Researcher: The target is a toxin from Bifidobacteriaceae, possibly a single domain of it: MAIRFDPKSAYKHFDEDHLNEEEILKAMAKPIWFALVDPNDVSNPPSSKGTVVALVICLRHPGAWQDDLIEVLARPQGKDFLVFHVEHLTDKWFKYWKRWGK

The starting binder is a nanobody: QVQLQESGGGLVQAGGSLRLSCAASGQLSSNAYMGWFRQAPGKEREFVALIRLGGGRTYYADSVQGRFTISRDNAETTVYLQMNSLKPEDTAVYYCAAIDPPSTSSGGLYVYWGQGTQVTVSS

This is the structural model for those sequences.
Amino acid sequence: MAIRFDPKSAYKHFDEDHLNEEEILKAMAKPIWFALVDPNDVSNPPSSKGTVVALVICLRHPGAWQDDLIEVLARPQGKDFLVFHVEHLTDKWFKYWKRWGK
Amino acid sequence: QVQLQESGGGLVQAGGSLRLSCAASGQLSSNAYMGWFRQAPGKEREFVALIRLGGGRTYYADSVQGRFTISRDNAETTVYLQMNSLKPEDTAVYYCAAIDPPSTSSGGLYVYWGQGTQVTVSS
Repeated sequence: MAIRFDPKSAYKHFDEDHLNEEEILKAMAKPIWFALVDPNDVSNPPSSKGTVVALVICLRHPGAWQDDLIEVLARPQGKDFLVFHVEHLTDKWFKYWKRWGK
Repeated sequence: QVQLQESGGGLVQAGGSLRLSCAASGQLSSNAYMGWFRQAPGKEREFVALIRLGGGRTYYADSVQGRFTISRDNAETTVYLQMNSLKPEDTAVYYCAAIDPPSTSSGGLYVYWGQGTQVTVSS
């Protein structure tokens, strides 16, 4: 199993949020929260309806700042997961986490 | 390490039904998901159905919505896929899948795959 980044969409916020792949992969190994979400709840999915989306909320790095959370969205592609979105944690997915994160 | 064992595949006439089972051995959290993907010859493996082990929320591909039902056995980590109104385009190898939350033990986002069971729907 491998995690790959979609070249068309995954890097959209990298410059603005100062992100890099190595940091994100390390962060995902120690998630704060994980869920599969309905693709219809994703604002701009790269694939058609009828798939699932994995949401991983994690600390950007193992640091002292509890507000430095990122959201990672990935979908299955073949045997792998394809990351198509990474951003600092948005209010939308924070609320989703709090609603479903019992 | 989680191991998955599928059963229930076979040959069936269009309009017929089959029930697939998948038993998991090993530890899965209540936040894990189990279900099926399928792969037809020359195509990529595609999502069919998933159920969350805690709480039972279900997810279906559009192509099977209303025809397939995923369920689980609370006493054992076993999930079932009831496939009704089968069509020739449902012909594929069906793979059981388990998606466990990333943890220090798993080291990331992982999918565990079964060996697959053939479903063939003839017209």

Where do they meet?

Modeller: Numbering each chain sequentially, the binder's CDR loops cover target strand residues Phe34, Ala35, Leu36 and Phe81, with CDR3 beside the loop carrying Lys30 and Pro31. Its framework lies against the target around Val52 and from Pro76 to Lys79. All structures and outcomes here are computed predictions about the interface, not measurements.

Researcher: Is the Y33I mutant predicted to hold the target as well as before?

Modeller: No, far less well. In CDR1, Tyr33 rests against target Phe34, Ala35 and Leu36 and hydrogen-bonds to the Leu36 backbone. Isoleucine has neither ring nor hydroxyl, which may be why no reliable pose emerges.

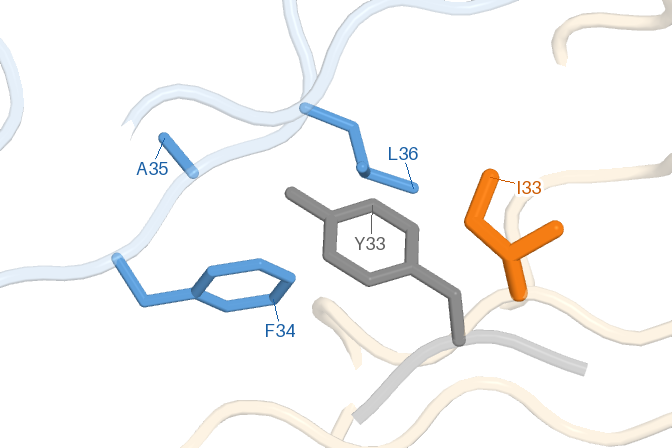
Y33I beside target Phe34, Ala35 and Leu36, with the old side chain gray, the new one orange and target residues blue. Throughout, dashed lines are the polar contacts of just the one model drawn; the text counts only contacts that most of the models share.

Researcher: Would you expect T104D with G107R to loosen the hold?

Modeller: No, the predicted hold tightens. Both CDR3 positions only graze the target: 104 moves from Ala29 and Lys30 to Pro31 and Ile32, and 107 from Ala29 to Lys30. The pose shifts, bringing binder Leu50 against target Leu36 while CDR3 loses some packing on Phe34 and Phe81. These contacts don't clearly explain the gain. Both changes enter the running best.

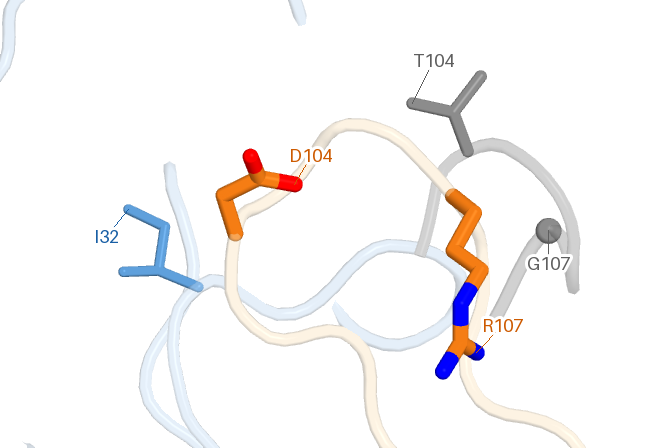
T104D and G107R near target Ile32, with the old binder laid onto the new pose.

Researcher: Does I99T compromise predicted binding relative to the running best?

Modeller: Yes, severely, and the modelled pose becomes uncertain. Binder Ile99 lies against target Phe34, and the smaller, polar threonine probably suits that aromatic surface poorly.

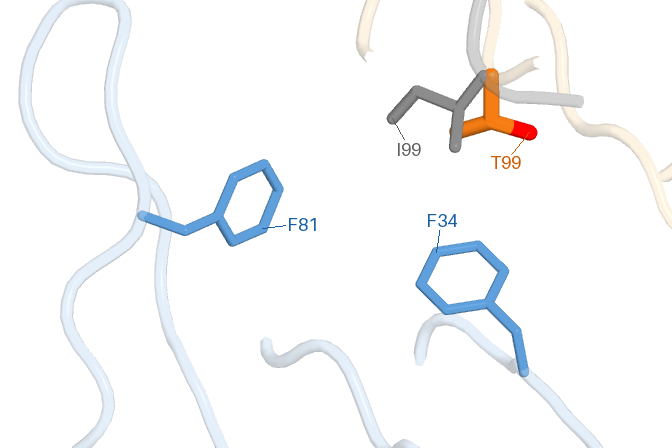
I99T with target Phe34 and Phe81.

Researcher: Should a mutant with Y33W and S105I hold on as well?

Modeller: No, it is predicted to hold far less well and cannot be placed with confidence. Tryptophan may not reproduce binder Tyr33's bond to target Leu36, while isoleucine adds bulk where binder Ser105 skims target Lys30, Pro31 and Ile32. Either could be responsible.

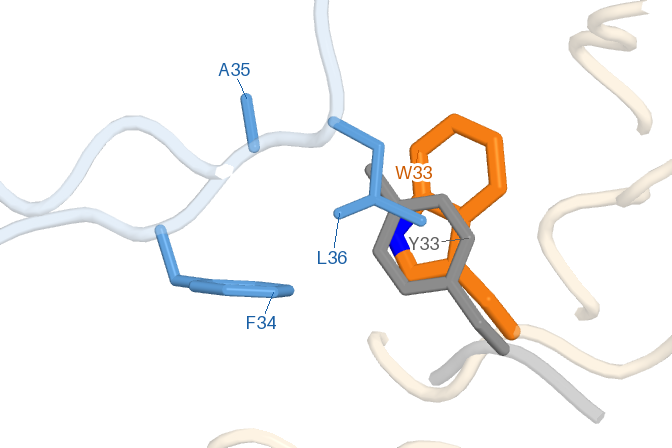
Y33W with target Phe34, Ala35 and Leu36.

Researcher: Would you expect S105G with G108D to loosen the hold?

Modeller: No, it tightens in the prediction. Both positions previously made only glancing contact. Now binder Gly105 forms a backbone-to-backbone hydrogen bond with target Pro31, and binder Asp108 a salt bridge with target Lys30, although binder Trp113 leaves target Lys79. Glycine plausibly lets the loop approach closely, while aspartate complements the lysine's charge. Both are carried forward.

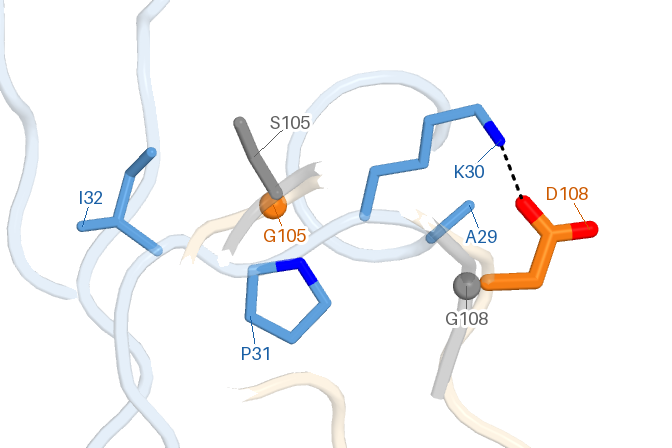
S105G and G108D with target Ala29, Lys30, Pro31 and Ile32.

Researcher: Does R107K compromise modelled binding?

Modeller: Yes, predicted binding weakens. Arginine and lysine are both positive and both merely brush target Ala29 and Lys30, so the contacts don't explain it. Arg107 stays.

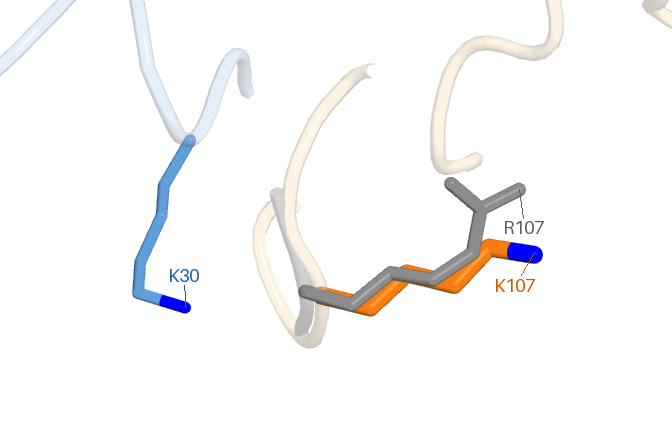
R107K beside target Lys30.

Researcher: Is the S103N mutant expected to hold on as well?

Modeller: No, its modelled hold is weaker. Binder Ser103 hardly reaches target Ile32, whereas asparagine meets the target's Trp33 and hydrogen-bonds to its Phe34 backbone. The added contact doesn't account for a loss, though taking an amide out of water may cost more than it returns.

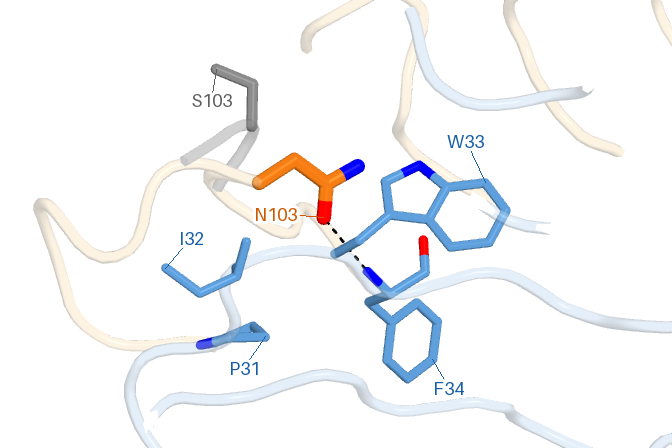
S103N with target Pro31, Ile32, Trp33 and Phe34.

Researcher: Would you expect Y59L with P101Y to loosen the hold?

Modeller: Yes, the predicted hold loosens, in a different pose. Binder Tyr59 contacts target Leu36 and Val52; leucine keeps Leu36 but trades Val52 for Val37. Binder Pro101 sits on target Phe34; tyrosine also reaches Pro31 and Val56 and bonds to the Met28 backbone. Fitting that larger ring may displace the binder, but the two effects can't be separated.

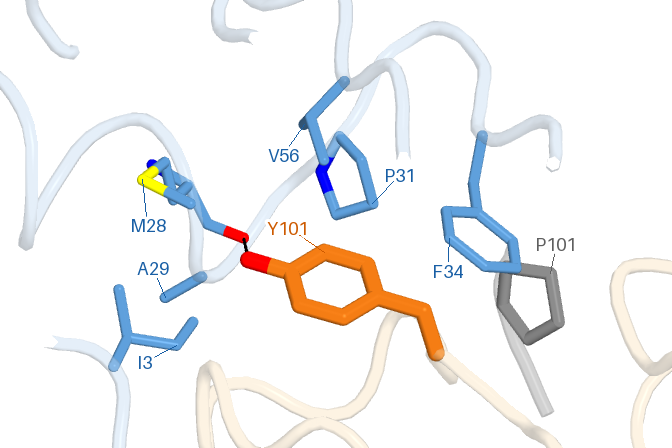
P101Y with target residues including Met28, Pro31, Phe34 and Val56.

Researcher: Do P101I and R107Q compromise predicted binding?

Modeller: Yes, the computed loss is large, leaving no dependable pose. Isoleucine replaces the rigid proline against target Phe34, and glutamine removes a charge at the interface's edge. The proline may help shape CDR3, though this pair doesn't isolate it.

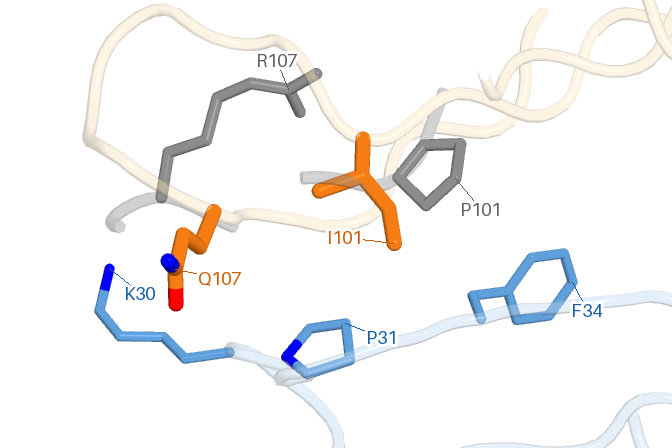
P101I and R107Q with target Lys30, Pro31 and Phe34.

Researcher: Should the mutant with Y33W and P102D hold on as well?

Modeller: No, its predicted hold is far weaker and its placement unclear. Besides replacing the tyrosine that bonds to target Leu36, it puts a charge where binder Pro102 makes nonpolar contact with target Pro31. Both could hurt.

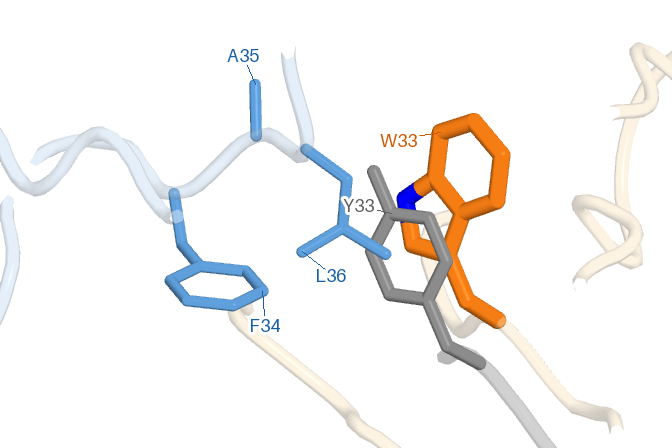
Y33W beside target Phe34, Ala35 and Leu36.

Researcher: Would you expect Y33R with R107L to loosen the hold?

Modeller: Yes, greatly, according to the prediction, which settles on no convincing pose. Flexible, charged arginine seems a poor substitute for a ring lying on target Phe34 and Leu36. The leucine's share, near target Lys30, is unknown.

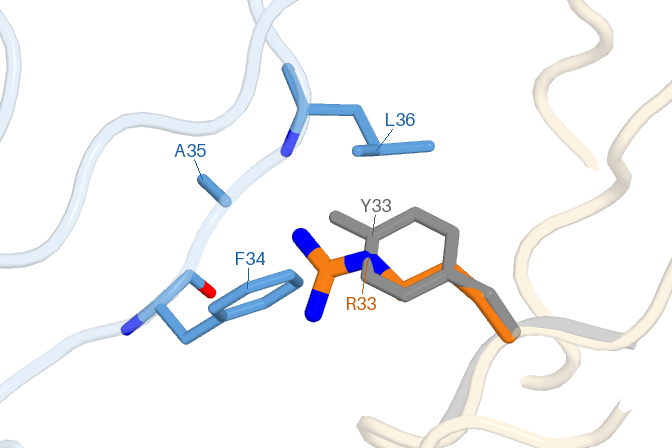
Y33R with target Phe34, Ala35 and Leu36, the mutant laid onto the earlier design's pose.

Researcher: Do L50A and L109G compromise modelled binding?

Modeller: Yes, predicted binding suffers. Binder Ala50 scarcely reaches target Leu36, where leucine packed. Binder Leu109 covers target Pro31 and Phe34 and shares a backbone hydrogen bond with Ala29; glycine keeps no lasting contact. The pose shifts, and the binder's Gly105 bond and Asp108 salt bridge disappear. New contacts with target Met28 and Phe81 apparently don't compensate.

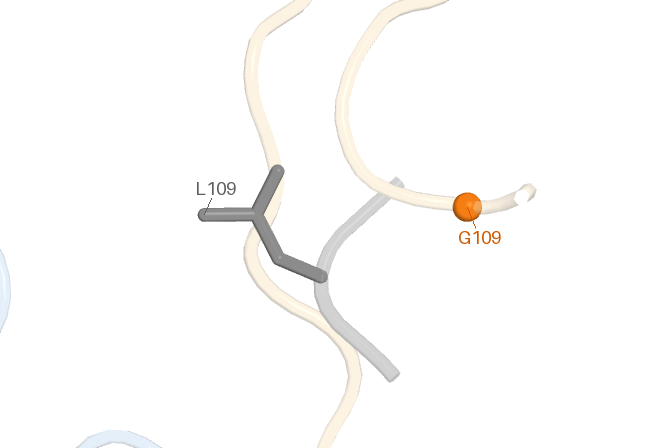
L109G, with the old binder laid onto the new pose and no target residue close enough to draw.

Researcher: Is a mutant with Y33L and R107F expected to hold on as well?

Modeller: No, the modelled hold is much poorer, without a trustworthy pose. Leucine cannot make tyrosine's side-chain bond to target Leu36, and phenylalanine puts a nonpolar ring where arginine grazed target Ala29 and Lys30. Neither can be blamed alone.

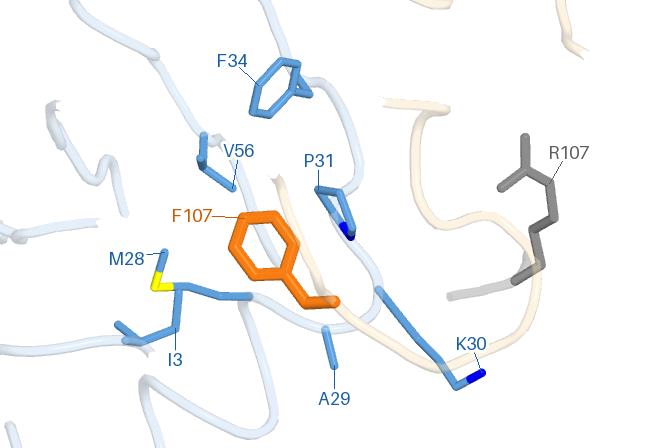
R107F with target residues including Ala29, Lys30 and Pro31, the mutant laid onto the earlier design's pose.

Researcher: Would you expect Y33F to loosen the hold?

Modeller: Yes, the predicted hold loosens sharply. The ring still lies on target Phe34 and Leu36, but without the hydroxyl the bond to the Leu36 backbone is gone. The pose shifts: binder Tyr59 leaves target Val52, and binder Gly105 and Leu109 lose their bond and packing with target Pro31. That suggests the hydroxyl helps align the wider interface.

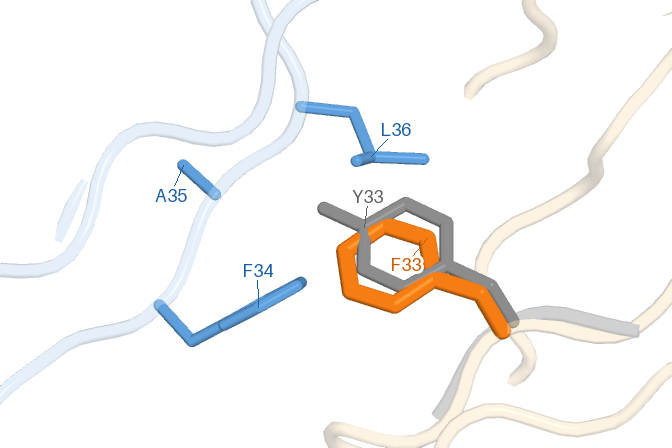
Y33F with target Phe34, Ala35 and Leu36.

Researcher: Does R52K compromise predicted binding?

Modeller: No, it roughly matches the running best in the prediction. Neither side chain at this CDR2 position consistently touches the target, and the charge is preserved. Arg52 stays.

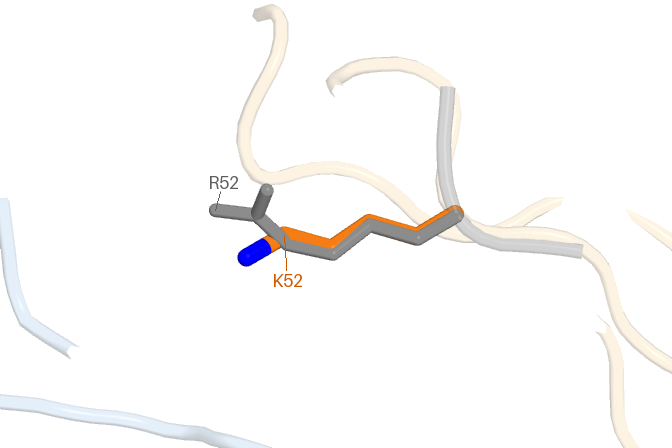
R52K, with no target residue close enough to draw.

Researcher: Should the S106D mutant hold on as well as before?

Modeller: Yes, and it is predicted to hold even better. Neither serine nor aspartate makes steady contact with the target, so the contacts offer no explanation; an effect on CDR3 shape or longer-range electrostatics is possible. Asp106 joins the running best.

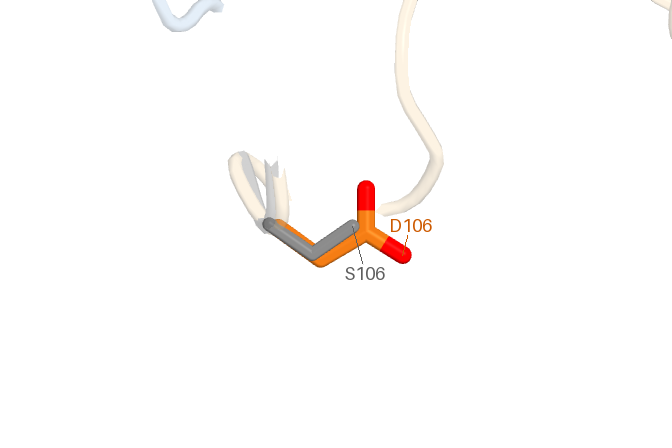
S106D, with no target residue near enough to show.

Researcher: Would you expect R52K with Y110F to loosen the hold?

Modeller: No, the modelled hold is about unchanged. Neither position engages the target steadily before or after, though binder Asp62 loses its hydrogen bond to the backbone of target Gly50. Neither change is kept.

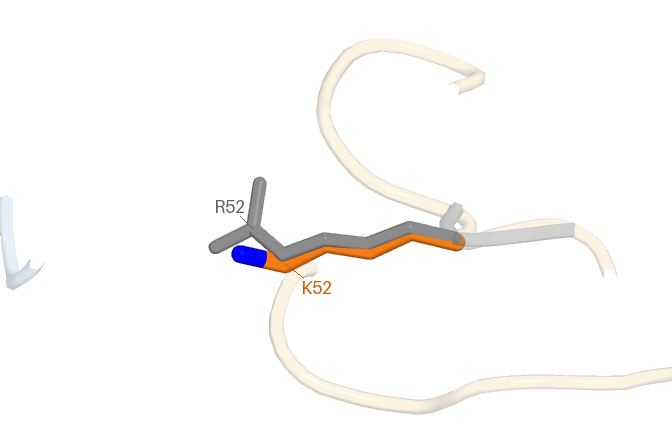
R52K, with no target residue within drawing distance.

Researcher: Do D104T and L109I compromise predicted binding?

Modeller: Yes, the computed loss is large. Binder Asp104 shares a backbone hydrogen bond with target Ile32, which threonine loses. Binder Ile109 keeps target Phe34 but gives up Pro31 and the Ala29 bond. The pose shifts, also costing binder Gly105 its bond, and binder Glu44 and Tyr59 their packing on target Gly78 and Val52. Both new side chains branch next to the backbone, so either might distort the loop.

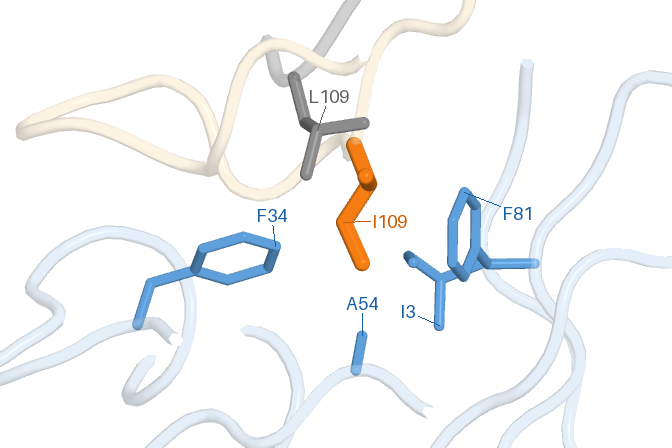
L109I with target Ile3, Phe34, Ala54 and Phe81, the old binder laid onto the new pose.

Researcher: Is the G105S mutant expected to hold on as well?

Modeller: No, it is predicted to hold far less well. Serine loses glycine's backbone bond to target Pro31 and makes no stable contact, although elsewhere binder Phe47 gains target Pro76 and binder Arg45 is no longer close to the like-charged target Lys79. This reversal isolates the value of Gly105, which probably permits a backbone shape that serine resists.

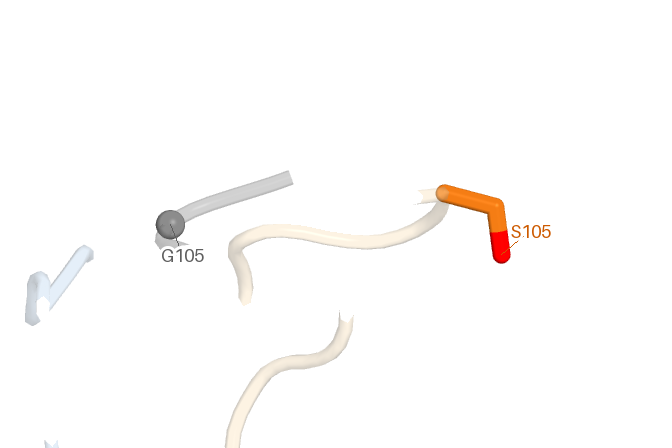
G105S, with the old binder laid onto the new pose and no target residue near enough to show.

Researcher: Which design comes out best overall?

Modeller: The one carrying T104D, S105G, S106D, G107R and G108D, which has a confidently modelled interface and is predicted to bind far better than the start: QVQLQESGGGLVQAGGSLRLSCAASGQLSSNAYMGWFRQAPGKEREFVALIRLGGGRTYYADSVQGRFTISRDNAETTVYLQMNSLKPEDTAVYYCAAIDPPSDGDRDLYVYWGQGTQVTVSS

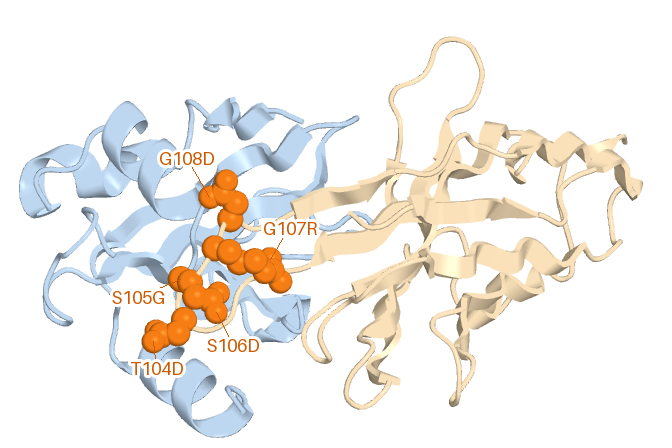
The final complex, with the target pale blue, the binder pale orange and side chains that differ from the start as orange spheres.

Researcher: What does this target want from a binder?

Modeller: The predictions favor nonpolar cover over target Pro31, Phe34 and Leu36, secured by hydrogen bonds to the target's backbone. On the binder, that means tyrosine at 33, hydroxyl included, and hydrophobic isoleucine at 99. Leu50, Tyr59, Pro101, Pro102 and Leu109 also look worth keeping, though their evidence comes from paired changes. Framework Phe37, Arg45 and Phe47 add packing, but no mutant tests them.

In CDR3, the predictions favor a backbone that bonds to target Ala29, Pro31 and Ile32, with glycine at 105, aspartate at 106 and arginine over lysine at 107. Asp104 and Asp108, the latter pairing with target Lys30, belong to favorable pairs but aren't individually established. Binder positions 52 and 110 appear to tolerate conservative swaps. The predictions argue against replacing Tyr33, putting polar threonine at 99, giving 105 a side chain, or assuming that extra contacts, like those of Asn103, mean a tighter hold.